User: The target is cytochrome c from Flavobacteriales: MKFISIAFFLISCQNSDLSTTKKFIPNMYEESEMALFMRCIYEENSKMKKGIITGTPPNRFPSYFLNIFNSKLTNDKPYSENLITYSKVYIDNVRTLFDTVSPISLKTRYNNSINTCIACHTSECAGPIPSIKKLLIK
The starting nanobody is: QVQLQESGGGLVQPGGSLRLSCAASGDISSISFIGWYRQSPGKQRELVATILLKPGPLHVYSVKGRFTISRENAKNAWYLQMNSLKPEDTGVYYCHALGQDGTDSWGQGTQVTVSS

The predicted pose of the binder on its target:
């Protein structure tokens, strides 16, 4: 099994103002795994946006994004059907960013992935939506 | 901007079916998602079904297996097919469009009432 799973994989969020540690050990003890995960993917999408704009687009799927399916919510609440549904949509869209033969522009595919975040948060927790909109490429 | 108009709501008996329609006008080429939401009395809006608009095969994401979202080719219209309706499905059903620029639009809603 070719998991360079641990240090390289877990450190993908280390450029965040709120750092995470290996295997999702939080620096901010009071936050859920899902909240920390959401901040990590925000920072990764910010890097993707910059790379797309500057002509250095992402070249491999960040497999830790799959933790959207298993990051614990506050008080270990079960996932809603909305969260499950949009998590599948999100992962599908992120995978398309690495399709080298797609007839759809990288900007459009990236913006579709960010709009998945907005669509989910419309039903779940609207507070982050203004920040998520800043990830869109104009 | 996108303008949305729902239709097809009404009164239906439990076990029955309805097909809601959402007609879109304006800058339709910029739409990323079309979705159906419902709002039951005293509750917040909740997602019923959504579809990502992209070239090629469309993927439909439905929260309830009894409900299916679809698009009519050559028309700027989307449908919500609702089958095996239950009294708990009573509410106002809204069409929602999310644009590539992150702006959203809502229709006025269409009432669905499921009662004997």
């Amino acid at each position: 099994m070719k998991f360079i799973s641990i240090a390289f994989f877990l450190i993908s969020c280390q450029n965040s103002d709120l750092s995470t540690t290996k295997k999702f050990i939080p620096n901010m003890y009071e936050e859920s795994e899902m909240a920390l995960f959401m901040r990590c993917i925000y920072e990764e999408n910010s890097k993707m946006k910059k790379g797309i704009i500057t002509g250095t687009p992402p070249n491999r799927f960040p497999s830790y994004f799959l933790n959207i399916f298993n990051s614990k919510l506050t008080n270990d609440k079960p996932y809603s059907e909305n969260l499950i549904t949009y998590s599948k949509v999100y992962i599908d869209n992120v995978r398309t960013l690495f399709d080298t033969v797609s007839p759809i522009s990288l900007k459009t595919r990236y913006n579709n992935s960010i709009n998945t975040c907005i669509a989910c948060h419309t039903s779940e927790c609207a507070g982050p939506i203004p920040s998520i909109k800043k990830l869109l490429i104009k | 901007q996108v303008q949305l108009q729902e239709s097809g709501g009404g009164l239906v008996q439990p076990g029955g079916s309805l097909r809601l329609s959402c007609a879109a006008s304006g800058d339709i080429s910029s739409i990323s998602f079309i979705g159906w939401y419902r709002q039951s009395p005293g509750k917040q809006r909740e997602l019923v079904a959504t579809i990502l608009l992209k070239p090629g095969p469309l993927h439909v994401y439905s929260v309830k297996g009894r409900f299916t979202i679809s698009r009519e080719n050559a028309k700027n219209a989307w449908y919500l097919q609702m089958n095996s309706l239950k009294p708990e499905d009573t509410g106002v059903y809204y069409c929602h469009a999310l644009g590539q620029d992150g702006t959203d639009s809502w229709g006025q809603g269409t009432q669905v009432t499921v009662s004997s």

Reply: Every structure, gain, loss or tie discussed here is a computational estimate rather than a measurement.

User: Numbering each chain sequentially, is G102K a downgrade from the starting design?

Reply: Yes, a large predicted downgrade. The binder's Gly102, in CDR3, makes a backbone hydrogen bond to the target's Lys133, while the mutant has no reliable modelled placement. Lysine may restrict the backbone or bring like charges together.

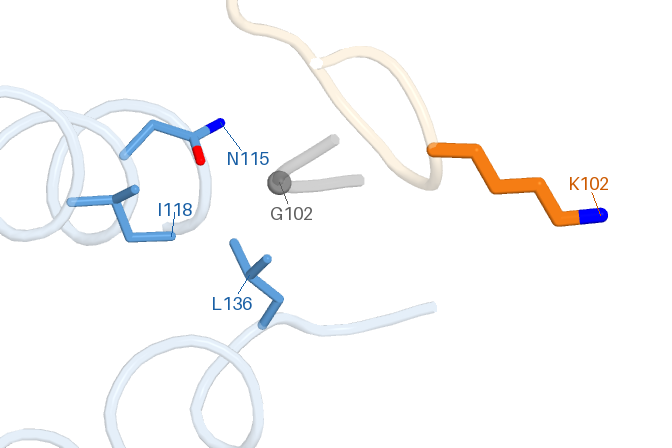
G102K, overlaid on the parent's pose near Asn115, Ile118 and Leu136, with the old side chain gray, the new orange and target residues blue. In every panel, a dashed line is a polar contact in that particular model; some don't hold up in repeat predictions, and the text doesn't count them.

User: Does binding get worse or better with L52A plus D101P?

Reply: Worse, most likely. Leu52 in CDR2 rests against the target's Asn112, and Asp101 in CDR3 only grazes its Leu136. The mutant's contacts are uncertain. Alanine offers less surface and proline stiffens the loop, so either could be responsible.

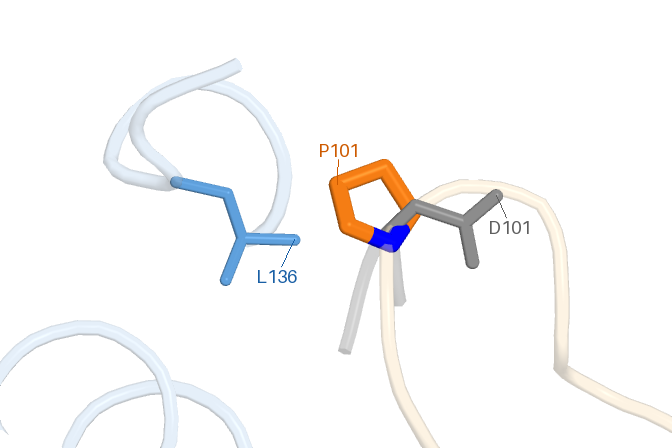
D101P beside the target's Leu136.

User: With F33Y and L52T, should we expect improvement?

Reply: No, expect a decline. Phe33 in CDR1 lies against the target's Val89, Asn115 and Thr116, and no dependable pose emerges for the mutant. A hydroxyl could crowd that site, or threonine could fall short of the target's Asn112.

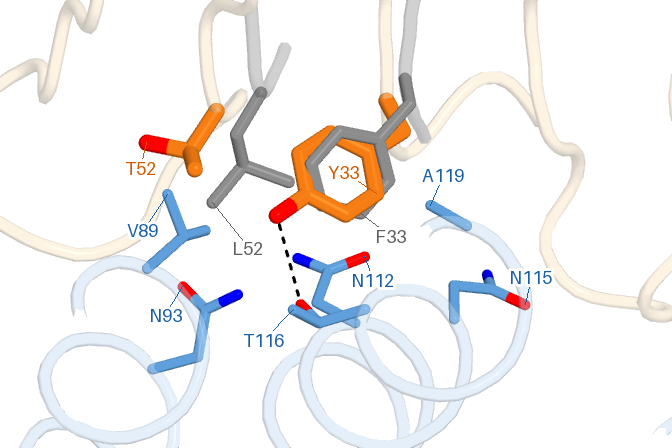
F33Y and L52T near the target's Val89, Asn112, Asn115 and Thr116.

User: Where does L98K stand relative to the parent?

Reply: Far behind, by prediction. Leu98 in CDR3 covers the target's Asn115, Ile118 and Ala119. The mutant cannot be placed reliably, but burying a charge on this largely nonpolar patch is probably costly.

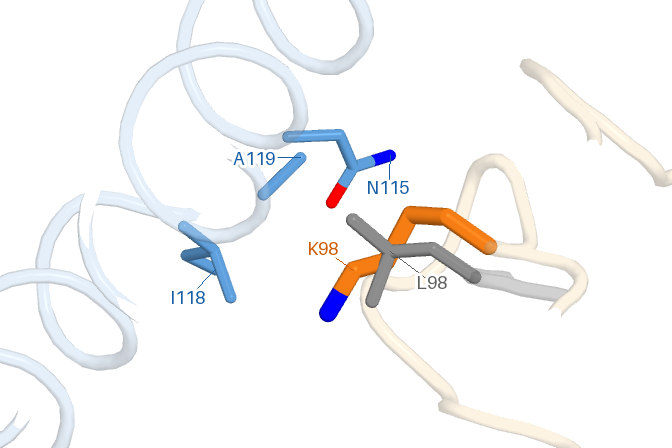
L98K with the target's Asn115, Ile118 and Ala119.

User: Do T50L and P55K compromise binding?

Reply: Yes, they are predicted to. In CDR2, Thr50 meets the target's Tyr86 and Pro55 meets its Ile104; the replacements' contacts are unresolved. Extra bulk at 50 or lost rigidity at 55 might explain it.

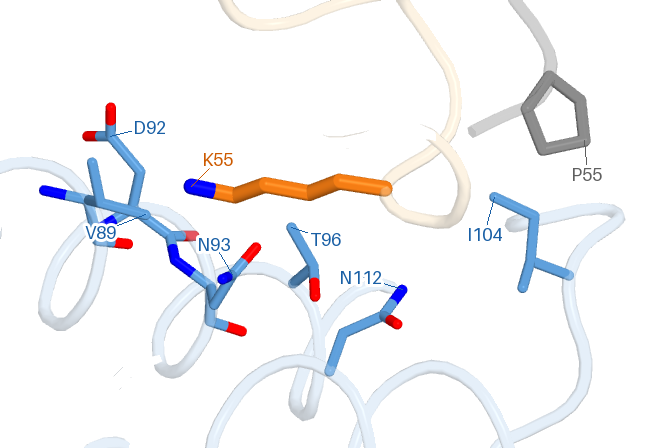
P55K, overlaid on the parent's pose near the target's Asp92, Asn93 and Ile104.

User: Is T50M alone a downgrade?

Reply: Yes, a predicted downgrade, with no trustworthy pose. As in the previous round, a larger, nonpolar residue replaces threonine, suggesting limited room beside the target's Tyr86.

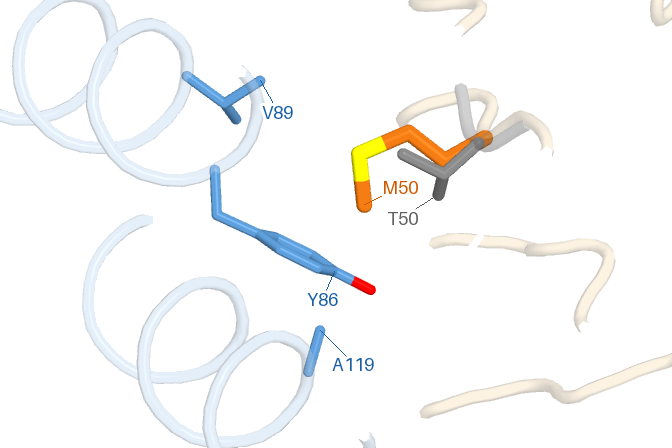
T50M near the target's Tyr86, Val89 and Ala119.

User: Is binding worse or better with F33Y and L52H?

Reply: Worse, most likely. The mutant's position is unclear, including whether it keeps the parent's packing around the target's Val89 and Asn112. Both Tyr33 variants decline, but both also replace Leu52, so the cause stays ambiguous.

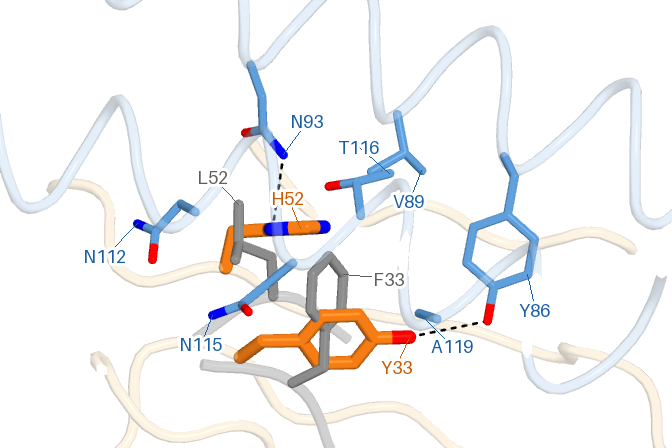
F33Y and L52H near the target's Val89, Asn112, Asn115 and Thr116.

User: Should we expect S32Y to improve the binder?

Reply: No, expect a steep decline. Ser32 in CDR1 hydrogen-bonds to the target's Asn112, whereas tyrosine yields no convincing arrangement. Its ring may be too bulky for this close polar contact.

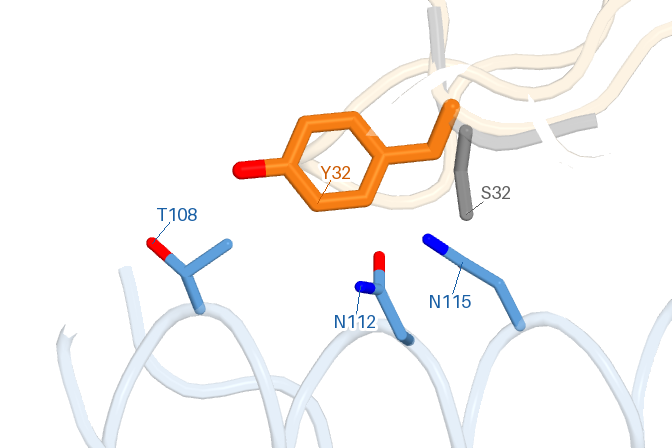
S32Y near the target's Thr108, Asn112 and Asn115.

User: Where does F33H with G102A stand?

Reply: Behind the parent, as modelled, and without a settled pose. Histidine puts a more polar ring by the target's Val89, while alanine may disturb the backbone bond to its Lys133. Their effects cannot be separated.

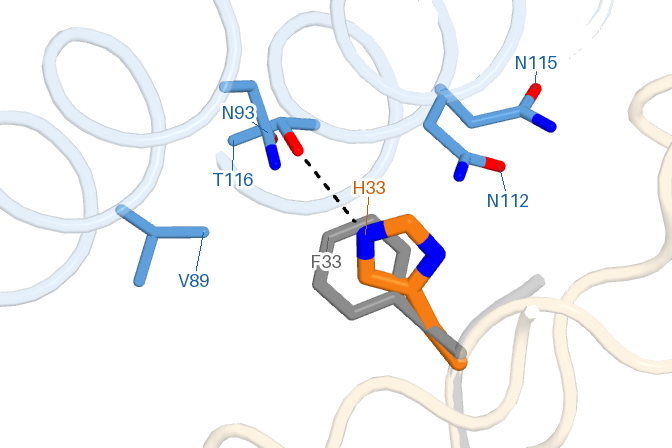
F33H near the target's Val89, Asn115 and Thr116.

User: Does K54L compromise binding?

Reply: No, it is a predicted improvement and becomes the parent. This CDR2 position touches the target's Ile104 both before and after. Leucine plausibly suits that nonpolar neighbour better than a flexible, charged lysine.

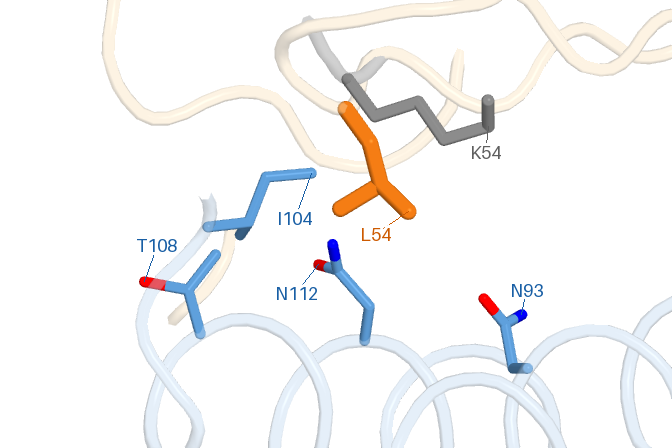
K54L near the target's Asn93, Ile104, Thr108 and Asn112.

User: Is L98G with D101V a downgrade from this new parent?

Reply: Yes, a large predicted downgrade, with no clear pose. Glycine removes the side chain covering the target's Asn115, Ile118 and Ala119, whereas Asp101 merely brushes its Asn115 and Leu136. Losing Leu98 seems the likelier cause, though this round cannot isolate it.

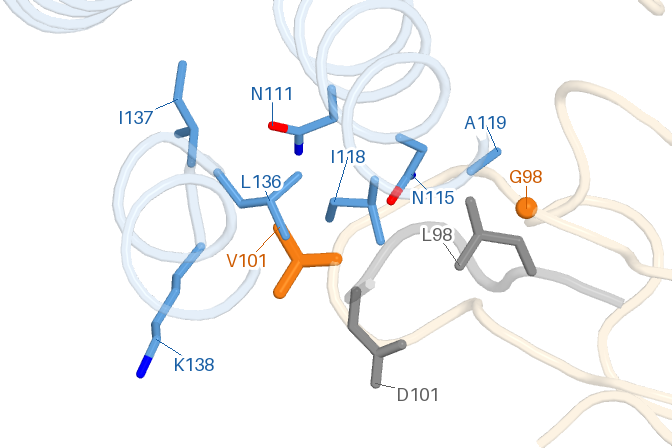
L98G and D101V near the target's Asn115, Ile118, Ala119 and Leu136.

User: Does binding get worse or better with F33N and P55I?

Reply: Much worse, most likely, and the new contacts are uncertain. Asparagine gives up the aromatic surface against the target's Val89, Asn115 and Thr116. Isoleucine could still suit its Ile104, but lacks proline's hold on the loop. Either change may matter.

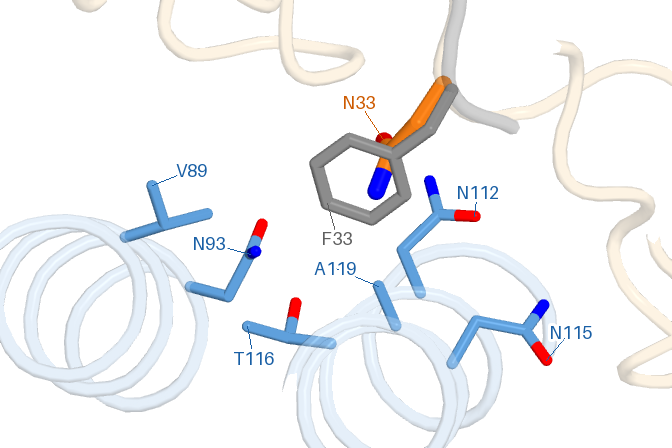
F33N, overlaid on the parent's pose near the target's Val89, Asn115 and Thr116.

User: If we introduce Q100W, should we expect improvement?

Reply: No, expect a sharp decline. Gln100 in CDR3 bonds through its backbone to the target's Asn115, and the mutant has no dependable placement. In this parent, the large ring may unsettle that backbone.

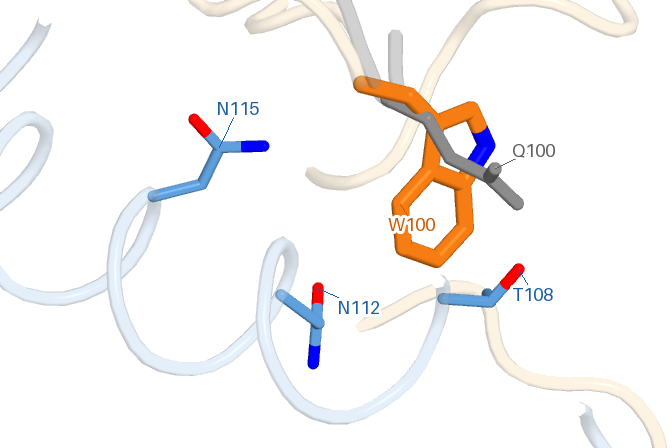
Q100W near the target's Thr108, Asn112 and Asn115.

User: Where does L58D stand?

Reply: Ahead, by prediction, so it joins K54L in the parent. Neither leucine nor aspartate at this CDR2 position touches the target consistently, so the contacts do not explain the gain.

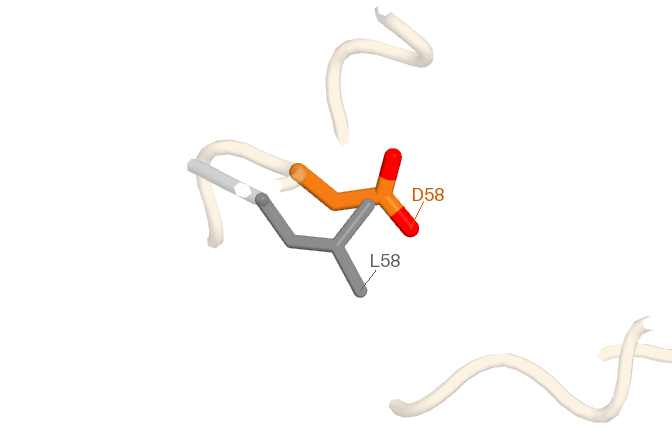
L58D, with no target residue close enough to be drawn.

User: With Asp58 in place, does Q100W compromise binding?

Reply: Yes, it is predicted to, and the parent stays. The backbone bond to the target's Asn115 disappears, and tryptophan only skims its Asn111, Asn112, Asn115 and Leu136. Such loose contact apparently does not repay the loss.

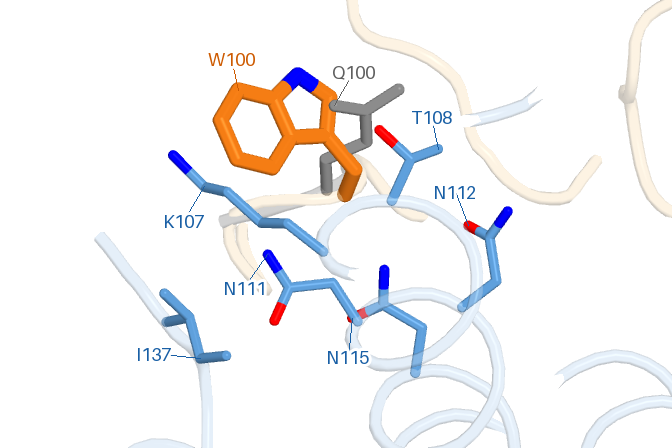
Q100W near the target's Thr108, Asn111, Asn112 and Asn115.

User: Is S32N together with Q100W a downgrade?

Reply: No, a large predicted upgrade, and both are kept. Asn32 retains serine's hydrogen bond to the target's Asn112 and adds one to its Asn115. Trp100 lacks glutamine's backbone bond but now lies against the target's Thr108, Asn111 and Asn112.

Nearby packing shifts too. The binder's Phe33 trades Val89 for Ala119, Leu52 moves from Asn112 to Val89, Leu54 gains Asn112, and Thr50 leaves Tyr86.

Only S32N distinguishes this variant from the previous round's, so it makes the difference when Trp100 is present, perhaps by replacing the lost bond to Asn115 and letting the ring settle. Its effect alone is untested.

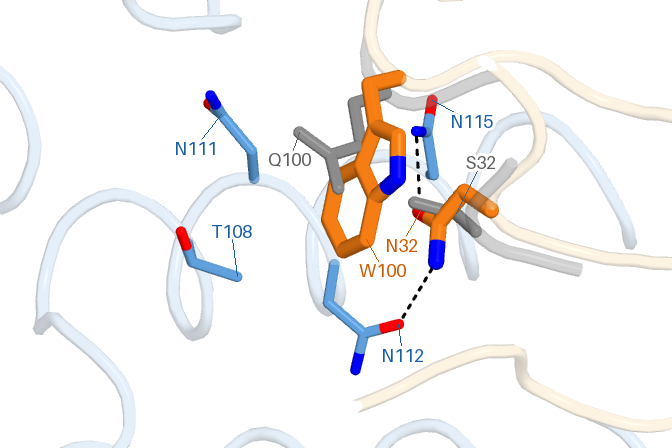
S32N and Q100W with the target's Thr108, Asn111, Asn112 and Asn115.

User: Which design is best overall?

Reply: The one carrying S32N, K54L, L58D and Q100W, predicted to bind far better than the start, with a confidently modelled interface: QVQLQESGGGLVQPGGSLRLSCAASGDISSINFIGWYRQSPGKQRELVATILLLPGPDHVYSVKGRFTISRENAKNAWYLQMNSLKPEDTGVYYCHALGWDGTDSWGQGTQVTVSS

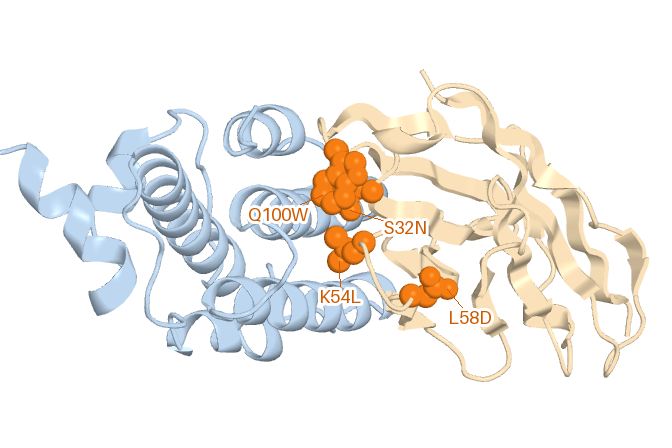
The final complex, with the target pale blue, the binder pale orange and the changed side chains as orange spheres.

User: What does this target want from a binder?

Reply: The predictions favor compact hydrogen-bonding partners and nonpolar cover along its helices. The target's Asn112 and Asn115 pair with the binder's Asn32, and Trp100 is favored alongside that asparagine. Backbone bonds run from the binder's Gly99 and Gly102 to the target's Asn115 and Lys133.

For packing, they favor Leu98 over the target's Ile118 and Ala119, and leucine rather than lysine at binder position 54. The best design also keeps Phe33, Leu52 and Pro55, though these are only ever changed in pairs of mutations, and carries Asp58 away from the interface. The framework contributes as well: Tyr37 and Tyr61 hydrogen-bond to the target's Tyr86 and Asp92, while Leu47, Val63 and Trp106 rest on its Tyr86, Glu81 and Thr122, respectively.

In the binder, the predictions argue against lysine at 98 or 102, a bulky ring at 32, a larger nonpolar side chain at 50, and Trp100 without Asn32.